# A nanobody against a HEAT repeat protein

The target is a HEAT repeat domain-containing protein from Pseudomonadota, possibly a single domain of it. Its site is mostly helical, mixing charged and hydrophobic side chains with a few loop residues.

Target sequence: MYNKFDTCISDFSHESEPGDYWYDCAILESTKILKQFDNNDWDLLLKQLNSKPVFWQKRLVECLDDLHNPYELEIILDLINTDDDDLFITCVDSLRFLNLSSLDNLKKDWLLSKIETLLGKASPPVKRILEGLIVKIN

Starting nanobody: QVQLVESGGGLVRTGGSLRLSCAASGSTFGSYTFKWYRQAPGLQREWIATIFSTGNTVYASSVEGRFTGSRENEETVYLYLNNLEPEDTAVYYCEVWLFFEREYYWGQGTQVTVSS

A model of the two together, with the target as the first chain:
């Protein structure tokens, strides 16, 4: 299933804003493929993750939707320590809906510090996302 | 510097059991996700288990039901190998993802030998 997923989202990984077809249609098919992953598929995805382009990584994070497995948090934690602010905000958007009880204090402190550097220049929608995670971590 | 030390390997008869351990030490802090791999002579490395920072564990189908992973604490995990067979003979490695370093680290491995 991993190769099918990779092929599917690669078509939408050439730019930051992939357009309406991705958000209305293709993301649903891509998410359906993720829900069919077995543990070997997930391990392969994690092994390949850091070799993928930033736009591929964003498409993946946008597909993460209440999977009820430990891979969702693991993927986000693998990607969120990034210099790309757009990817960081995408990761925060997903992370604020997950159970963070296992997240250690060093990672929580790092997240809060990073968010603080972005709040002053964030647009109102982005600010709402960032503040949502602050409330959840505190 | 992170150091990973696997231990608990050894010689055991078919049907026997072993407990492997992996400990991360050094300048790192926080909870790790640990992965267990094994490599038999002449074969490629095989993923067998992941022990998440949450304590949740997932297994490859080849070992599910016989191997059990558990977390002792933020830096130490165990892998319980039960009902061992000669085909389980391999060097067993652990791997961690280091969040702040953005790197994977591997241990030196521990040998498990299952005699018939």

Every structure and binding outcome here is a computer prediction, not a measurement. Numbering runs sequentially along each chain, without an antibody scheme. Swaps are always in the binder, and each variant is compared with the parent sequence, the best design so far.

## CDR2 and its neighboring loops

Binder Lys35 forms a salt bridge with target Asp43. Does K35Y loosen the predicted hold?

Yes, the modelled hold is reduced, and Lys35 stays. The variant has no reliable placement, so losing the charge pair is only a possible cause.

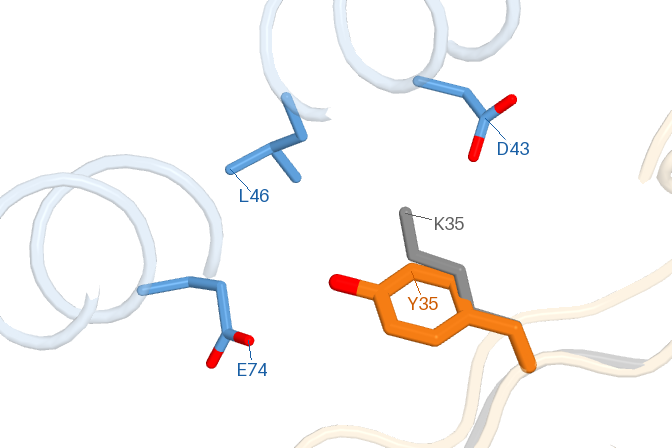
K35Y overlaid on the earlier pose near target Asp43, Leu46 and Glu74, with the old side chain gray, the new one orange and target residues blue. Here and below, any dashes link polar atoms that lie close in one sampled model; some don't hold up in repeat predictions, and the text doesn't count them.

Binder Asn56 rests against target Pro70. With N56E as the only change, how does predicted affinity compare?

It is predicted to be far higher, and this becomes the parent sequence. Glu56 still meets Pro70, while binder Phe29 leaves target Leu106. These contacts do not explain the gain.

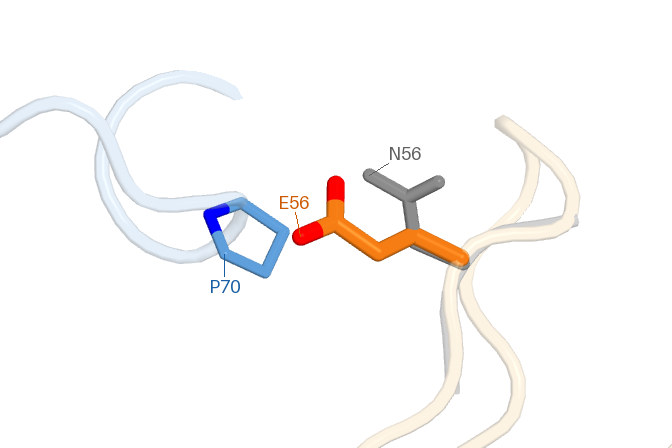
N56E beside target Pro70.

Binder Phe52 lies against target Pro70, Tyr71 and Glu74. Would F52Y hurt the modelled grip?

Yes, predicted binding is much weaker, with no dependable structure. The surroundings may have no room for an added hydroxyl.

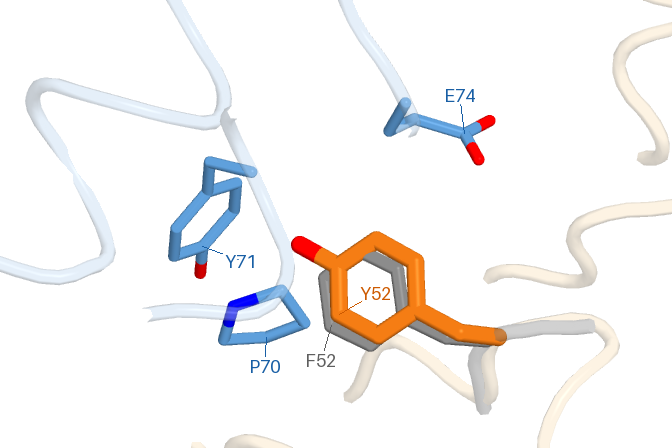
F52Y overlaid on the earlier pose near target Pro70, Tyr71 and Glu74.

Binder Glu56 touches target Pro70, while binder Leu98 has no lasting contact. Is E56N+L98D a predicted improvement?

No, it is a step backward. Asn56 keeps Pro70 and Asp98 finds no partner. Binder Trp47 replaces Tyr37 in hydrogen bonding to target Asp43, and binder Tyr37 and Glu95 release target Lys47. Undoing the earlier swap probably contributes.

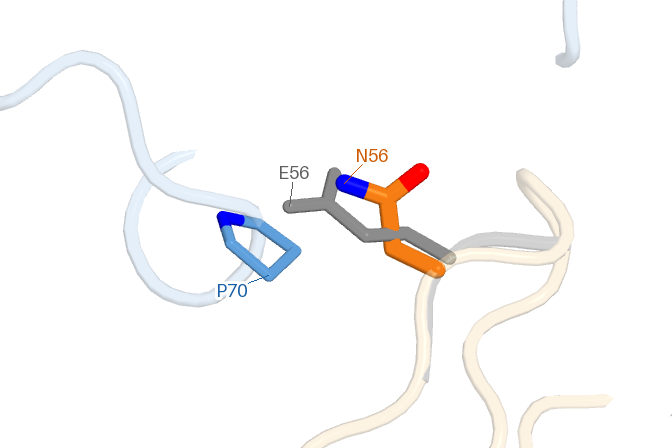
E56N beside target Pro70.

Binder Phe52 covers target Pro70, Tyr71 and Glu74, and binder Glu95 makes a salt bridge to target Lys47. Does F52P+E95Q reduce the computed hold?

Yes, the predicted hold drops sharply, and no trustworthy arrangement emerges. Losing the aromatic ring, the charge or both could be responsible.

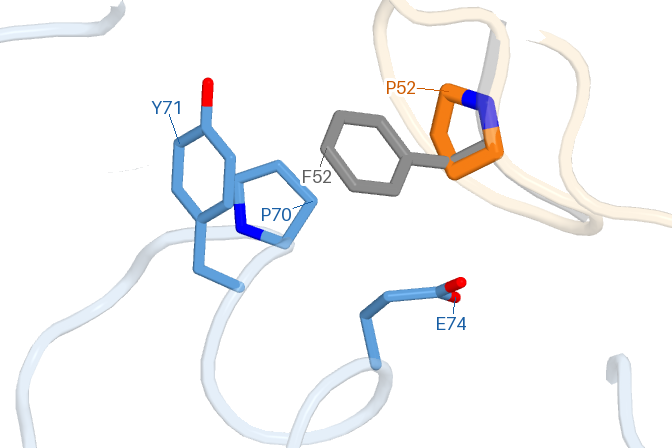
F52P overlaid on the earlier pose near target Pro70, Tyr71 and Glu74.

Binder Ser53 only grazes target Ser102. What happens to predicted affinity with S53F alone?

Computed affinity rises, and Phe53 joins the parent sequence. Its ring contacts target Leu73, Leu77 and Ser102, probably burying hydrophobic surface that serine cannot reach.

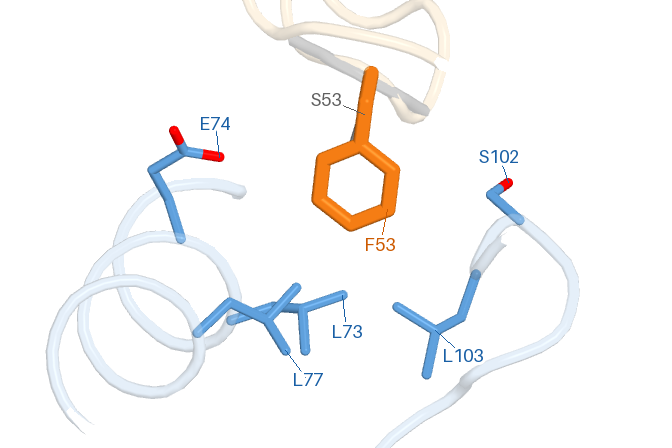
S53F among target Leu73, Leu77 and Ser102.

## CDR3 and CDR2 across the site

Binder Phe53 covers that leucine patch, while binder Arg102 hydrogen bonds to target Asn81 and forms a salt bridge with Asp83. Would F53S+R102K weaken the predicted grip?

Yes, modelled binding weakens. Ser53 merely brushes target Ser102, and Lys102 rests on Asn81 without arginine's polar bonds. Both losses plausibly matter.

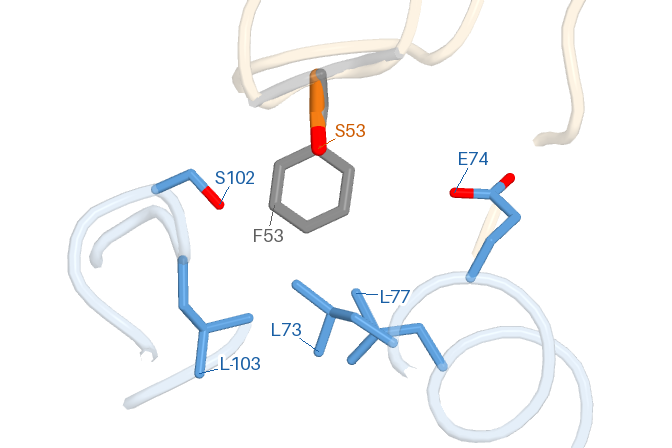
F53S among target Leu73, Leu77 and Ser102.

Binder Arg102 engages target Asp83 and both the backbone and side chain of Asn81. Is R102N predicted to improve on the parent sequence?

No, it fares worse. Asn102 only skims target Asn50, Asp78 and Asn81, probably lacking the reach and charge to replace arginine. Binder Trp97 trades target Asn50 for Leu77, and binder Tyr37 and Tyr104 lose hydrogen bonds.

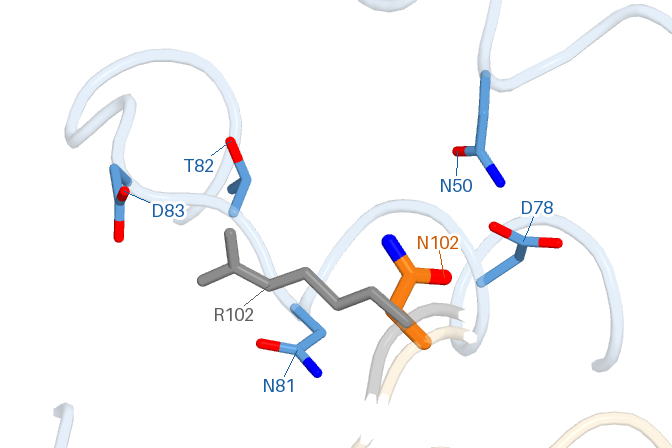
R102N near target Asn50, Asp78, Asn81 and Asp83.

Binder Glu56 sits against target Pro70. Does E56Y lessen the modelled hold?

Yes, the predicted hold is greatly reduced, and the binder's position becomes uncertain. Aromatic rings often stack well on proline, but here added bulk or lost charge may outweigh that.

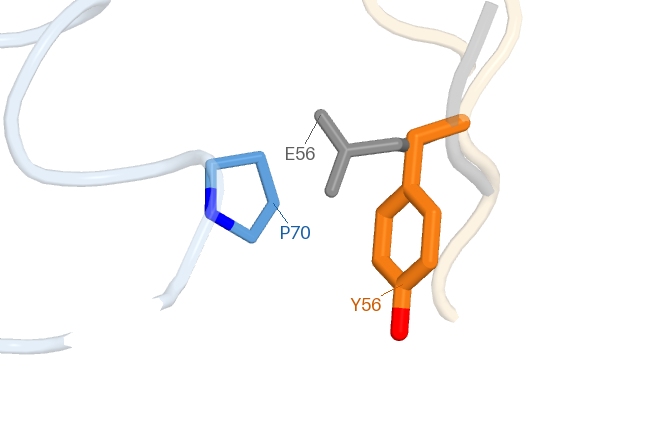
E56Y overlaid on the earlier pose beside target Pro70.

## CDR1 and CDR2 around target Glu74

Binder Ser31 lightly touches target Asp104 and Lys107, and binder Thr33 hydrogen bonds to target Glu74. How does predicted affinity compare with S31N+T33I?

It is computed to be far lower. Asn31 hydrogen bonds to target Ser102's backbone and, through its own backbone, to Lys107. Ile33 touches Glu74 without a hydrogen bond. Losing threonine's hydroxyl may be costly, though neither swap is isolated.

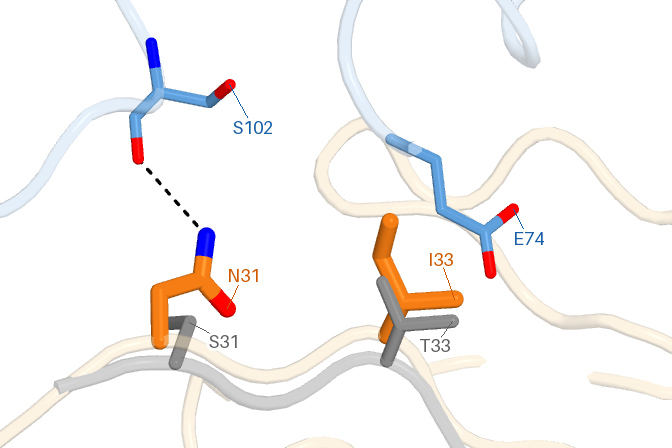
S31N+T33I near target Glu74 and Ser102.

Binder Phe52 presses on target Pro70, Tyr71 and the acidic Glu74. Would F52R harm the computed grip?

Yes, predicted binding falls steeply, with no convincing placement. Together with the tyrosine and proline variants, this suggests a preference for a plain aromatic ring, despite the nearby charge.

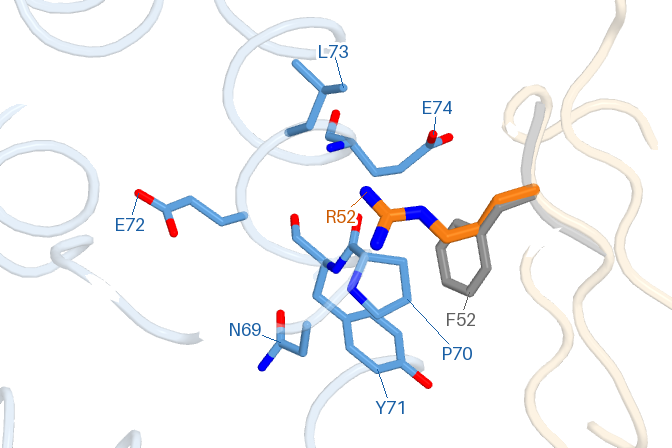
F52R overlaid on the earlier pose near target Pro70, Tyr71 and Glu74.

Binder Tyr59 hydrogen bonds through its backbone to target Asn39. Is Y59F expected to be an improvement?

No, it is roughly equal, and Tyr59 stays. Phe59 keeps the bond, presumably because a backbone contact does not need the side-chain hydroxyl.

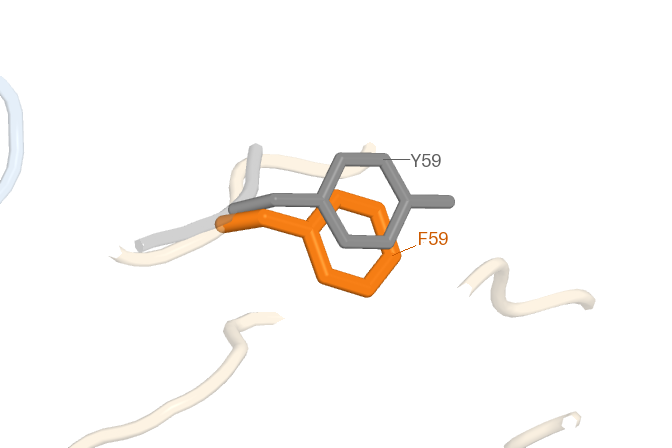
Y59F, with no target residue near enough to draw.

Binder Thr33 both touches and hydrogen bonds to target Glu74. Does T33Y reduce the predicted hold?

Yes, the modelled hold is far weaker. Tyr33 still touches target Glu74 but bonds to Asp78 instead. Binder Arg102 loses its salt bridge, and the binder's own Glu74 nears the like-charged target Asp104. As with isoleucine, threonine's hydrogen bond is gone, suggesting that a small hydroxyl-bearing residue fits here.

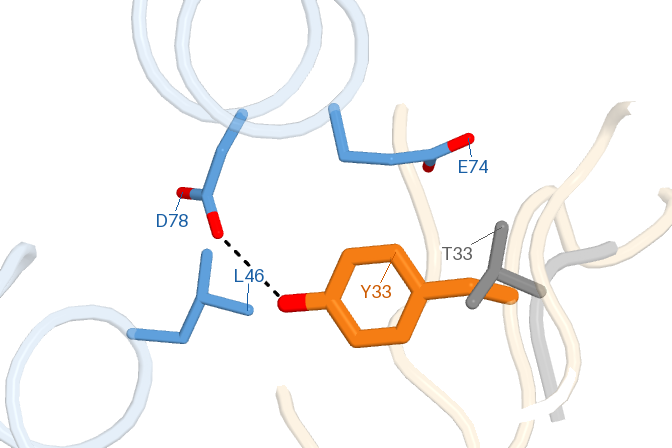
T33Y near target Leu46, Glu74 and Asp78.

Binder Glu56 contacts target Pro70. Imagine E56N alone, now with Phe53 present: how does computed affinity compare?

Predicted affinity is far lower, although Asn56 retains that contact. Since asparagine and tyrosine both trail glutamate, negative charge may matter, but the contacts reveal no partner for it.

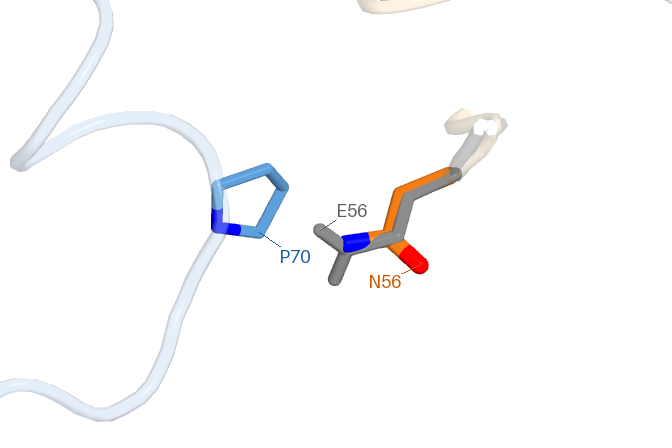
E56N next to target Pro70.

Binder Gly30 makes glancing contact with target Asp104 and Leu106. Would G30K hurt the predicted grip?

Yes, modelled binding weakens. Lys30 finds no steady partner, even in Asp104. The loop may depend on glycine's flexibility.

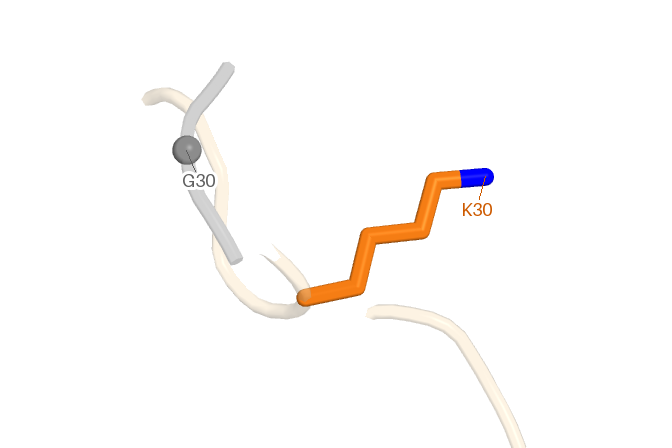
G30K with the earlier binder overlaid on the new pose and no target residue near enough to draw.

Binder Lys35 still pairs with target Asp43. Is K35Y a predicted improvement on the current parent sequence?

Yes, and it is carried forward. Tyr35 lies against target Leu46 and Lys47 and hydrogen bonds to Glu74, while binder Tyr37 and Tyr104 gain contacts with Lys47. These probably outweigh the salt bridge. The same swap fares worse without Glu56 and Phe53, so its value appears to depend on the rest of the binder.

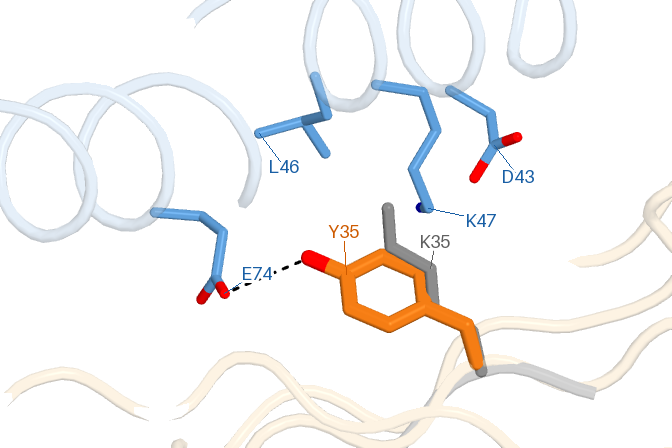
K35Y among target Asp43, Leu46, Lys47 and Glu74.

## CDR3 beside target Asn81

Binder Arg102 bonds to target Asn81 and Asp83. Does R102L loosen the computed hold?

Yes, the predicted hold is much reduced. Leu102 scarcely reaches target Asp78, binder Trp97 and Tyr104 lose hydrogen bonds to that residue, and binder Tyr35 leaves target Leu46. A nonpolar side chain seems unable to sustain this polar network.

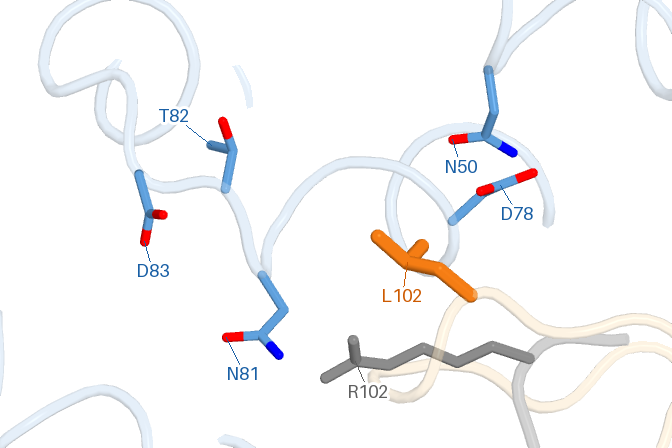
R102L near target Asp78, Asn81 and Asp83.

Binder Leu98 lacks a stable contact, while binder Phe100 nestles against target Leu106, Lys107 and Trp110. How does predicted affinity compare with L98D+F100L?

It is predicted to be higher, and both swaps are kept. Asp98 has no steady partner, and Leu100 just brushes target Asn81 and Trp110. Binder Phe29 gains contact with target Leu106 and Lys107, including a backbone hydrogen bond, while binder Trp97, Phe99 and Arg102 shed some interactions. The smaller leucine may make room for Phe29, but neither swap can be credited alone.

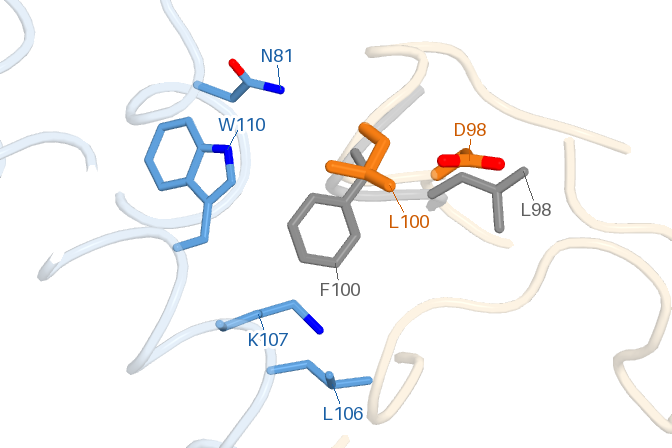
L98D+F100L with target Asn81, Leu106, Lys107 and Trp110.

## The whole interface

The best design carries K35Y+S53F+N56E+L98D+F100L. It is predicted to bind far better than the start, with a confidently modelled interface.

Final sequence: QVQLVESGGGLVRTGGSLRLSCAASGSTFGSYTFYWYRQAPGLQREWIATIFFTGETVYASSVEGRFTGSRENEETVYLYLNNLEPEDTAVYYCEVWDFLEREYYWGQGTQVTVSS

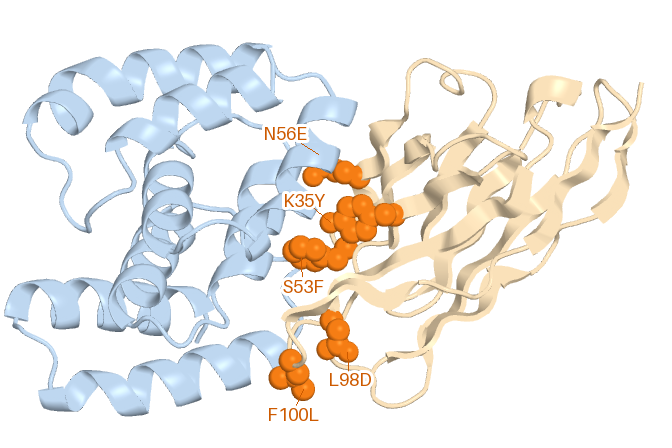
The final complex, with the target pale blue, the binder pale orange and side chains that differ from the start as orange spheres.

The predictions favor binder Phe52 against target Pro70 and Tyr71, Phe53 over target Leu73 and Leu77, and glutamate at binder position 56. They favor a small hydrogen-bonding Thr33 at target Glu74 and a long, charged Arg102 at target Asn81 and Asp83. With Glu56 and Phe53 present, they also prefer Tyr35, and then Asp98 with Leu100. Binder Tyr37, Trp47, Trp97, Phe99 and Tyr104 supply further aromatic contacts, though no swap tests them.

The predictions disfavor tyrosine or arginine at binder position 52, asparagine or tyrosine at 56, bulk at 33, lysine at 30 and shorter side chains at 102.